# Designing a minibinder against Acinetobacter pilin

The target is pilin from Acinetobacter.

Target sequence: MSEAIIQGSHAKTLVNETFIANGITYLPDIAQEYNSRSITEKQTRYVSNIHLADDGVITITITNQMNVGLPATVLGKTLVMTPNIGGAKLANTQGSIDWACASDSSATAVAKNLVADIGTLPSAYVPPECQ

Starting binder sequence: SPEAERQIEKAQEALEDAQEQLEEADMDDYEELRRIVENFLRRFDEAMEKLAKEDPNMSAPAMAIFIGFLLSLMGLAELQQRRNQ

In silico complex, binder last:
């Protein structure tokens, strides 16, 4: 459903806007509100959840349903997006957020001097920026 | 397989069309955004259904295309912000 995927896509925008307005102070509150949204947990044929952690880290979880045409190796696996400022996780520091993307590998993010929390999706299944 | 390659090309075209439309879309026009997302999902799902007839397991390129769409949609606000200066 398109409504659910649009709502899920707002996680990155919420982190960016909350940080610009108030630094890291309200990230836990925004994360709690985002994660309580029922629409985002049941949303597409391929994505079962998008989770926003208190530190701004976004985890996308692939469905674990066997009947959607996905190979077993990707079911229930994760892609992780980590917000950086100055090459570190978010802190109350001036600057722009740079987003790191990671599968079971963070090689591309590390090459960009970004800190990345590691997901579990095999890197062959993700775009190069997340490998 | 030539049929698998053809369906991957169709899914890639759907992604490129969606990315172009998102770049020009009005963020405040929810119906335009909904239409763009629905059209991509329809085209992607059609390609995946045909791929599944040849090989029940989705290929890595197909999965990367879908994730590329998610990343483009998640980056929309940043692109629109620059265009509104």
């Amino acid at each position: 459903m398109s409504e659910a995927i649009i709502q899920g896509s707002h996680a990155k925008t919420l982190v960016n806007e909350t940080f610009i307005a108030n630094g890291i102070t309200y990230l836990p509150d925004i994360a709690q509100e985002y994660n309580s949204r029922s629409i985002t947990e049941k949303q597409t044929r391929y994505v079962s959840n998008i989770h926003l952690a208190d530190d701004g880290v976004i985890t996308i979880t692939i469905t674990n349903q066997m009947n959607v045409g996905l190979p077993a190796t990707v079911l229930g696996k994760t892609l992780v997006m980590t917000p950086n400022i100055g090459g570190a996780k978010l802190a109350n520091t001036q600057g722009s957020i740079d987003w790191a993307c990671a599968s079971d590998s963070s090689a591309t993010a590390v090459a960009k001097n970004l800190v990345a929390d590691i997901g579990t999706l095999p890197s062959a299944y993700v775009p190069p920026e997340c490998q | 397989s030539p049929e698998a390659e053809r369906q991957i090309e169709k899914a890639q075209e759907a992604l490129e069309d969606a990315q172009e439309q998102l770049e020009e879309a009005d963020m405040d026009d929810y119906e335009e955004l909904r239409r763009i997302v629905e059209n991509f999902l329809r085209r992607f799902d059609e390609a995946m259904e045909k791929l599944a007839k040849e090989d029940p397991n989705m290929s890595a390129p197909a999965m990367a295309i879908f994730i590329g769409f998610l990343l483009s949609l998640m980056g929309l606000a940043e692109l629109q912000q620059r265009r509104n200066q």

Every structure and effect on binding described here is a computer prediction, not a laboratory measurement.

## Round 1: R34E, V37N, A60G and L71N

Together, R34E, V37N, A60G and L71N are expected to weaken the complex. In binder helix 2, Val37 rests on the target's Ser2, Ile5 and Ile6, whereas Asn37 keeps only Ser2. In helix 3, Gly60 lacks the methyl that meets target Tyr125, and Asn71 trades leucine's packing on target Met81 and Glu129 for a hydrogen bond to Glu129. Position 34 stays marginal. Lost nonpolar contact is the likely cost, and the starting design stays ahead.

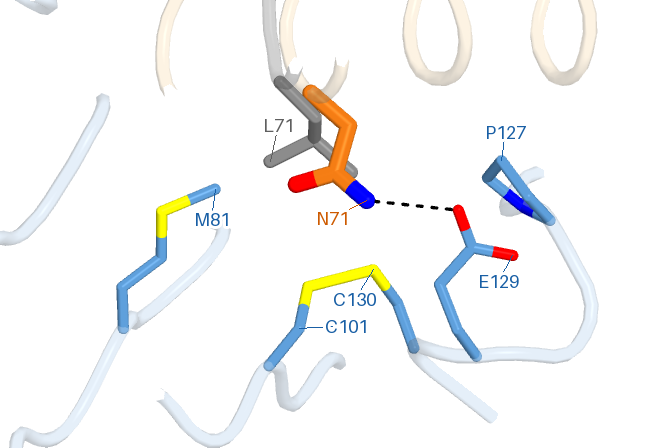
L71N near target Met81, Pro127 and Glu129, with the old side chain in gray, the new one in orange and target residues in blue. Only one of the repeated predictions is pictured each time, with dashes for its possible hydrogen bonds; the description keeps to bonds found in a majority of the models.

## Round 2: F44L and D45F

Following F44L and D45F, predicted binding is reduced. Both binder positions face target Tyr46, which Phe44 packs against and Asp45 hydrogen-bonds to. Leu44 makes no lasting contact, while Phe45 lies against the target's Tyr46 and Leu70 but cannot form that bond. The new ring apparently does not repay these losses, so the pair is dropped.

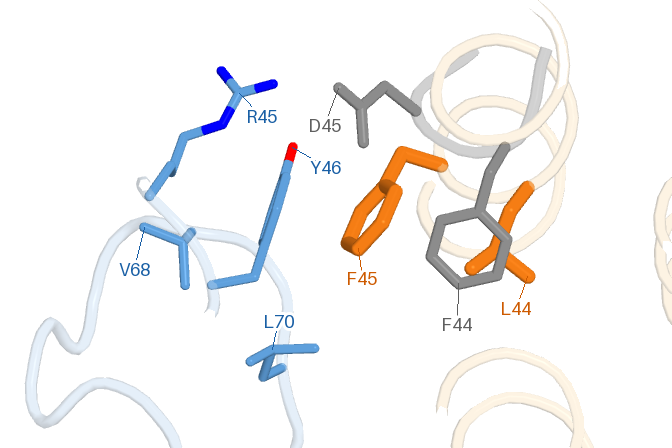
D45F and F44L beside target Arg45, Tyr46, Val68 and Leu70.

## Round 3: E38D, E49D, S59I and A60P

For E38D, E49D, S59I and A60P, the computed verdict is favorable. Binder Asp49 forms a salt bridge to target Arg45 that Glu49 did not, and the unchanged Asp45 joins it. Asp38 keeps the hydrogen bond to target Ser2. At the start of helix 3, where proline fits comfortably, Pro60 extends alanine's contact with target Tyr125 to Ala124, while Ile59 only grazes the target. The charge pairing and the proline may both help, though neither is tested alone. All four changes carry forward.

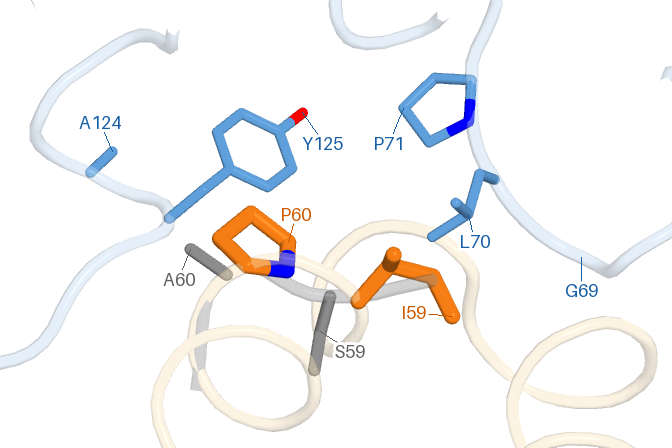
A60P and S59I near target Gly69, Leu70, Pro71, Ala124 and Tyr125.

## Round 4: L33F, A52S, A64I and L71N

The combination of L33F, A52S, A64I and L71N should weaken the complex considerably relative to the best design so far. Binder Ala64 makes a backbone hydrogen bond with target Tyr125. Ile64 packs against target residues 125 to 127 but loses that bond, perhaps because its branched side chain holds the backbones apart. Asn71 again gives up target Met81, and positions 33 and 52 remain peripheral. The set is discarded.

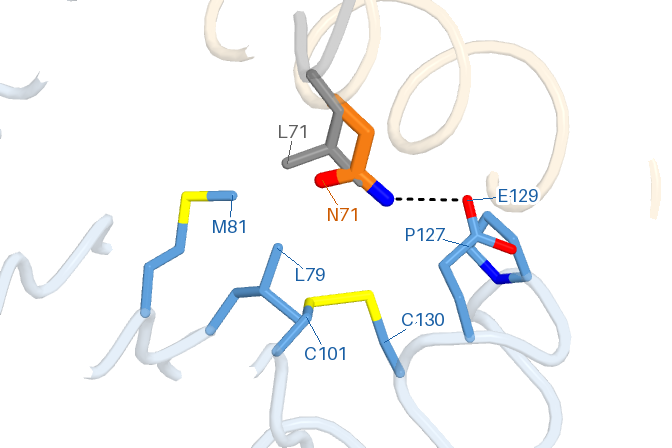
L71N among target Leu79, Met81, Cys101, Pro127, Glu129 and Cys130.

## Round 5: F44H and M58R

With F44H and M58R, modelled binding is enhanced. Binder His44 lies against target Tyr46 as phenylalanine did, keeping the ring contact that leucine could not. In the binder's loop, neither Met58 nor Arg58 holds a steady contact at this stage, and binder Asp45 actually loses its hydrogen bond to Tyr46. The contacts do not explain the gain, but this becomes the best design so far.

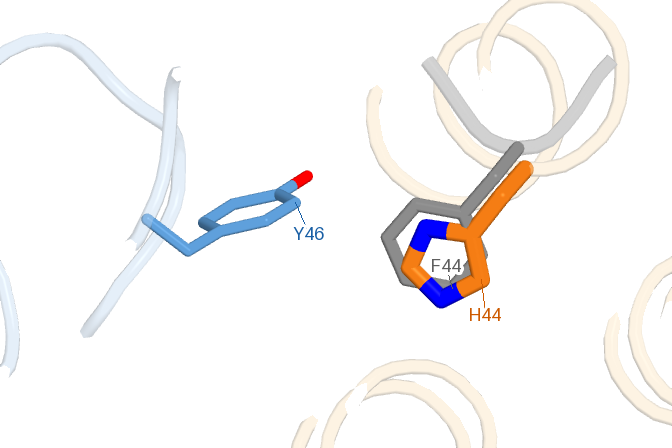
F44H beside target Tyr46.

## Round 6: M48W and M74N

The prediction for M48W and M74N is strongly unfavorable. Binder Trp48 retains methionine's contact with target Tyr46, adds target Leu70 and hydrogen-bonds to the backbone of Val68. However, binder Met74 reaches past the target's Ser9 and Lys12 to Ile58 and Met81, and the short, polar Asn74 touches only the first two. Leaving those hydrophobic strand residues is the likelier problem. Neither change is kept.

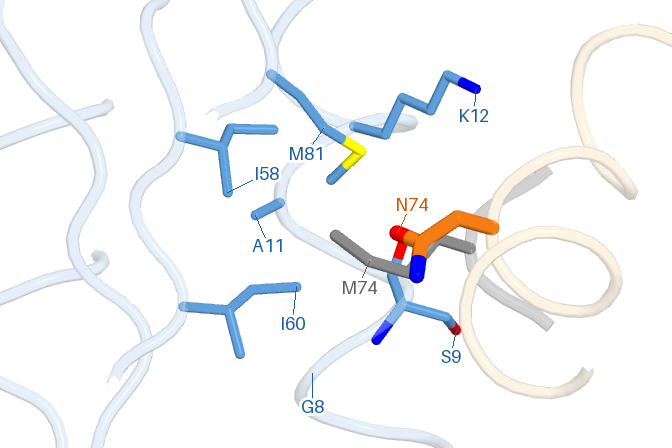
M74N near target Ser9, Lys12, Ile58, Ile60 and Met81.

## Round 7: R34E and A77E

R34E and A77E are expected to leave the complex about as strong as before. Binder Glu34 packs against target Glu3 and Ile6, which arginine only brushed, but puts two negative charges close together. Glu77 likewise approaches target Glu17, where alanine had no regular contact. Added packing may offset the repulsion, or these edge positions may matter little. The best design so far stands.

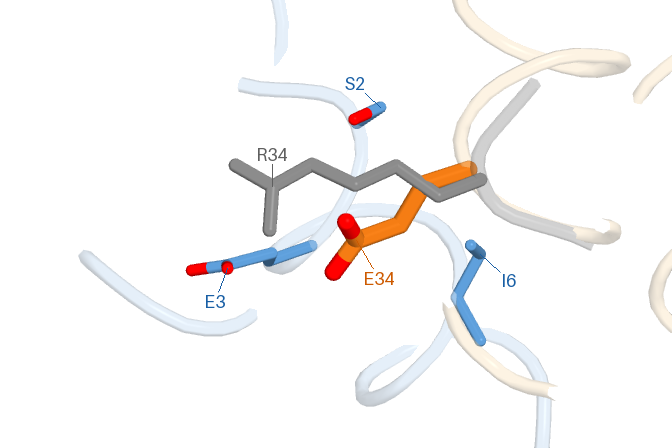
R34E beside target Ser2, Glu3 and Ile6.

## Round 8: M74I and E78R

After M74I and E78R, predicted binding falls sharply. Binder Ile74 keeps the target's Ser9 and Met81 and has a backbone hydrogen bond to Lys12, but misses Ile58, as asparagine did. Methionine's length therefore seems to matter along with its hydrophobicity. Binder Glu78 was only lightly touching target Lys12 and Asn16, and Arg78, which shares the lysine's charge, makes no stable contact. Both are set aside.

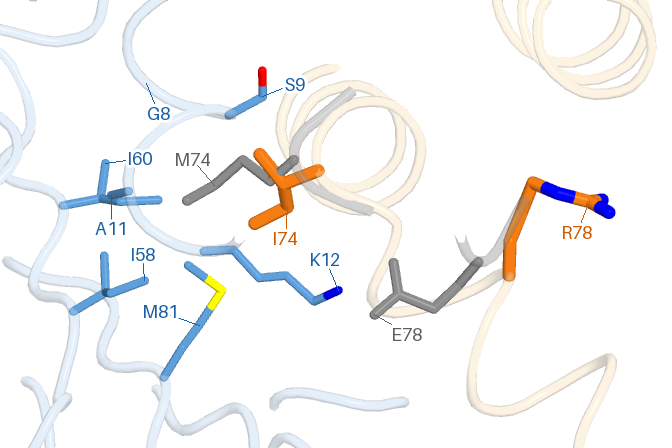
M74I and E78R, with target Ser9, Lys12, Ile58, Ile60 and Met81.

## Round 9: L41F and P60L

The computed call on L41F and P60L is very unfavorable. No reliable bound arrangement emerges, so there are no new contacts to read. In the best design so far, binder Leu41 sits against target Ser2, and Pro60 against target Ala124 and Tyr125. Either bulkier replacement could crowd its site, and the pair is rejected.

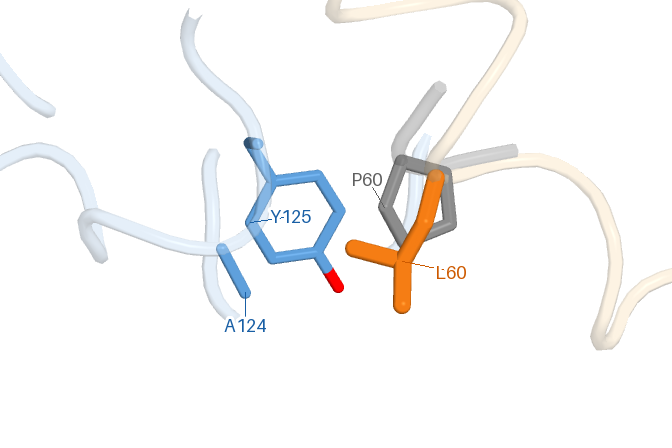
P60L next to target Ala124 and Tyr125.

## Round 10: P2L and Y30E

P2L and Y30E should make little difference to the complex. Binder position 2, in helix 1, has no steady contact with either side chain. Binder Tyr30 covers target Glu3 and Ile6, and Glu30 lets go of both, which suggests that this contact is dispensable. With no clear gain, neither change is adopted.

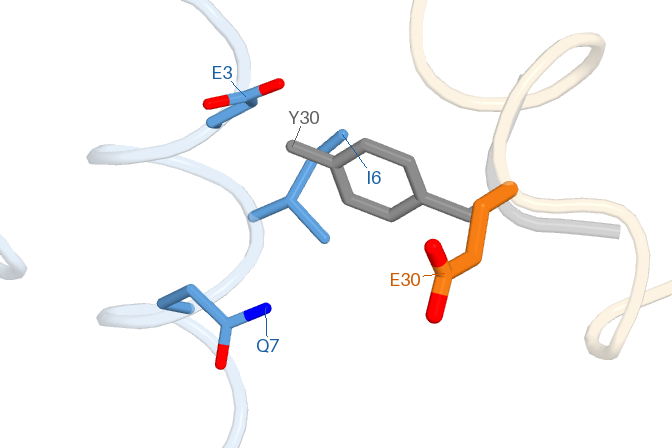
Y30E near target Glu3, Ile6 and Gln7.

## Round 11: L41W, I59L, L73M and E78M

Following L41W, I59L, L73M and E78M, modelled binding is greatly reduced. The binder's placement becomes too uncertain to interpret. Beforehand, its Leu41 contacts target Ser2 and its Leu73 contacts target Ile5 and Ser9, while Ile59 and Glu78 are marginal. A large ring at 41 has now twice accompanied this result, hinting at limited room, though other changes came with it each time. None of the four is kept.

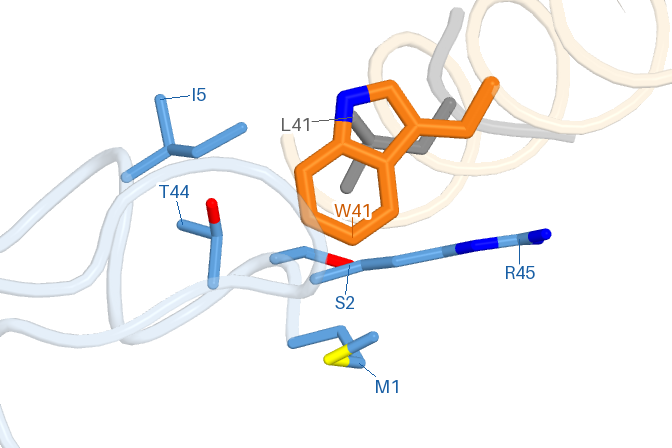
L41W near target Met1, Ser2, Ile5, Thr44 and Arg45.

## Round 12: D45E, A64Y, F66I and E78L

D45E, A64Y, F66I and E78L come out as strongly unfavorable in the prediction, with no dependable binding geometry. Three replace well-connected binder residues: Asp45 pairs with target Arg45, Ala64 lies close along the target backbone at Tyr125, and Phe66 spans target Ile5, Tyr46 and Val47. Glu78 is peripheral. Tyrosine may be too big at 64, or isoleucine too small at 66. The best design so far is unchanged.

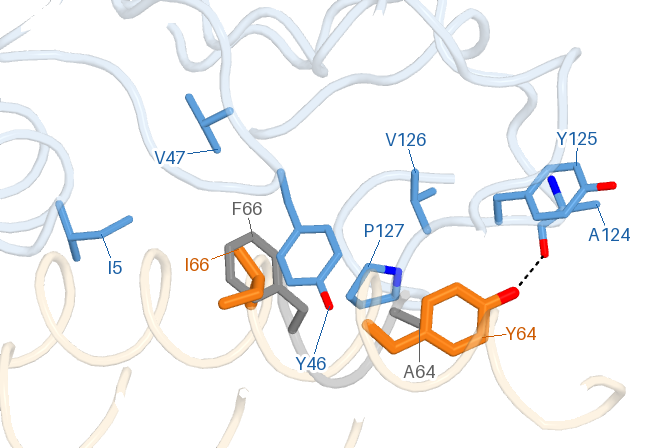
A64Y and F66I with target Ile5, Tyr46, Val47, Tyr125, Val126 and Pro127.

## Round 13: L41M and L71D

L41M and L71D are expected to weaken the complex substantially. Binder Met41 leaves target Ser2 and only skims Tyr46. Asp71 still touches target Met81 and gains a salt bridge to Lys12, but it brings a negative charge up to target Glu129, which leucine simply packed against. Repulsion and the cost of partly burying a carboxylate plausibly outweigh the bridge. Both leucines stay.

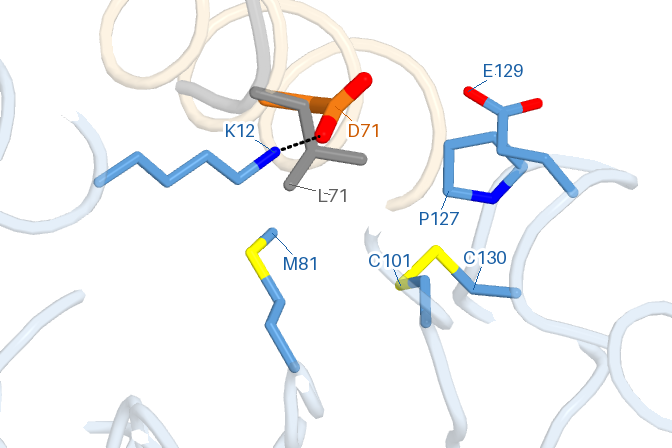
L71D among target Lys12, Met81, Cys101, Pro127 and Glu129.

## Round 14: Y30E, I59V, M63T and L73M

With Y30E, I59V, M63T and L73M, predicted binding drops steeply. Binder Met63 links the target's Tyr46, Leu70 and Tyr125, whereas the shorter Thr63 reaches only Tyr125, and binder His44 and Met48 also lose Tyr46. Val59 gains target Pro71, Met73 swaps target Ser9 for Ile6, and Glu30 loses tyrosine's packing and sits near the like-charged target Glu3. Since Y30E was tolerated earlier, I suspect the loosening around Tyr46. The set is dropped.

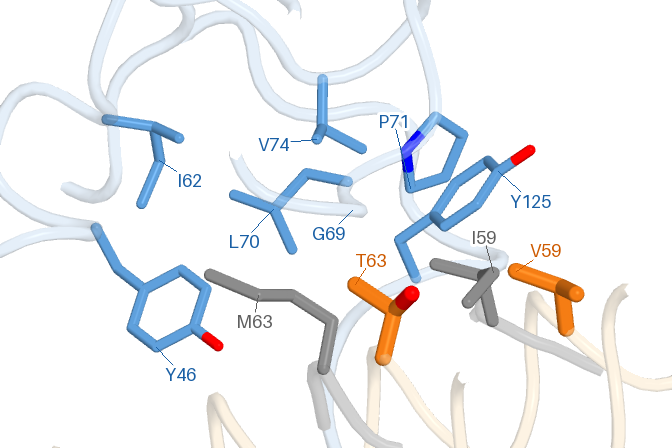
M63T and I59V near target Tyr46, Ile62, Leu70, Pro71 and Tyr125.

## Round 15: L33W, P60A, L71R and L73I

The modelled effect of L33W, P60A, L71R and L73I is large and unfavorable. Binder Trp33 gains packing on target Ile6, and Arg71 pairs with target Glu129 and touches Cys130. In exchange, position 71 loses target Met81, Ala60 loses target Ala124, and Ile73 loses target Ser9. Even a complementary charge seems a poor substitute for Leu71, although the other changes may share the blame. None carries forward.

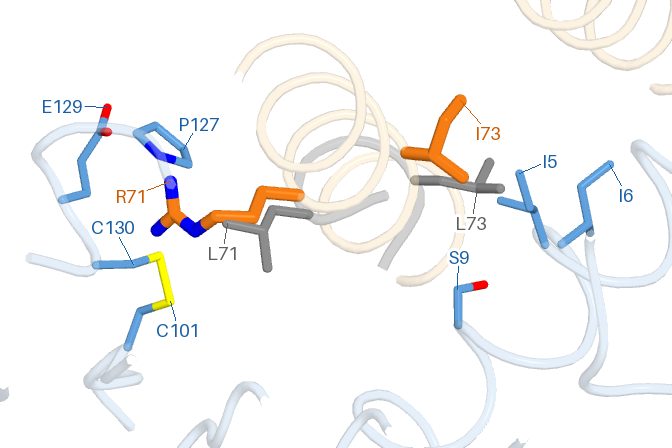
L71R and L73I with target Ile5, Ser9, Cys101, Glu129 and Cys130.

## Round 16: M63W and F66E

M63W and F66E should leave the complex much weaker, and the prediction settles on no convincing bound position. Binder Met63 and Phe66 both pack against target Tyr46, with Phe66 also covering target Ile5 and Val47. Glutamate would put a charge on that nonpolar patch, and tryptophan may not fit where the flexible methionine does. Both original residues are retained.

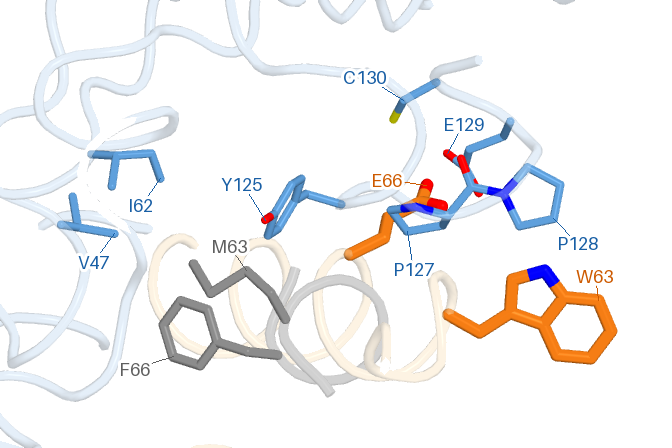
M63W and F66E, with the variant laid onto the earlier design's pose, near target Val47, Ile62, Tyr125 and Pro127.

## Round 17: R34E and I67F

Following R34E and I67F, predicted binding is essentially unaltered. Binder Ile67 rests on target Val126 and Pro127. Phe67 keeps Pro127 and reaches target Ile62, Leu79 and Leu121, so there appears to be room for a ring. Glu34 again packs beside the like-charged target Glu3. Meanwhile, binder Phe66 and Phe69 lose target Ile5, and Met74 loses target Lys12, possibly cancelling any benefit. The pair is not adopted.

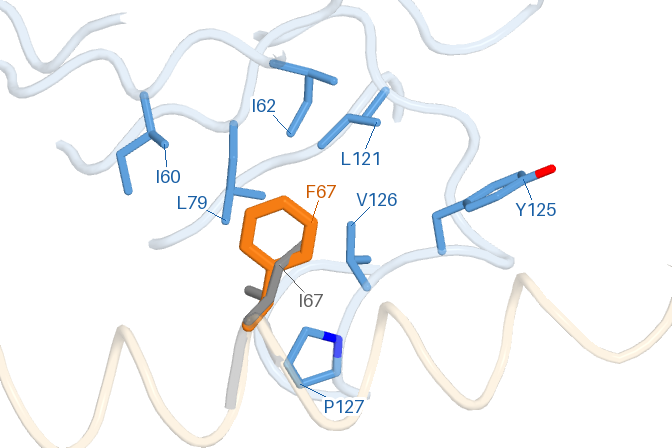
I67F among target Ile62, Leu79, Leu121, Val126 and Pro127.

## What this target wants from a binder

The best design overall comes from round 5 and carries E38D, E49D, S59I, A60P, F44H and M58R. It is predicted to bind far better than the starting design, with a confidently modelled interface.

Final binder sequence: SPEAERQIEKAQEALEDAQEQLEEADMDDYEELRRIVDNFLRRHDEAMDKLAKEDPNRIPPAMAIFIGFLLSLMGLAELQQRRNQ

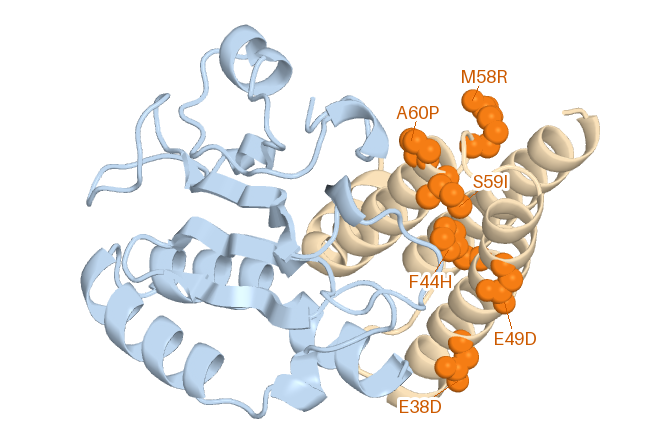
The final complex, with the target in pale blue, the binder in pale orange and side chains that differ from the start as orange spheres.

Because the changes came in groups, preferences at single positions are inferences. The predictions favor a largely hydrophobic face on binder helix 3. Met63 and Phe66 gather around target Tyr46, while Phe66, Phe69, Leu70 and Leu73 cover target Ile5. Leu71 meets target Met81, and the long, unbranched Met74 reaches on to target Ile58. Against target residues 124 to 127, the favored binder residues are a compact Pro60, a small Ala64 that permits the backbone hydrogen bond, and a hydrophobe at 67, either isoleucine or phenylalanine.

On binder helix 2, the predictions favor aspartates at 45 and 49 for target Arg45, and a ring at 44 with Met48 for target Tyr46. Val37, Asp38 and Leu41 surround target Ser2. Binder positions 2, 30, 34 and 77 look more forgiving.

The predictions argue against polar or charged residues at binder positions 66, 71 and 74, shorter side chains at 63 and 74, and added bulk at 41, 60 and 64. A new salt bridge or hydrogen bond looks most useful when it leaves the hydrophobic packing intact.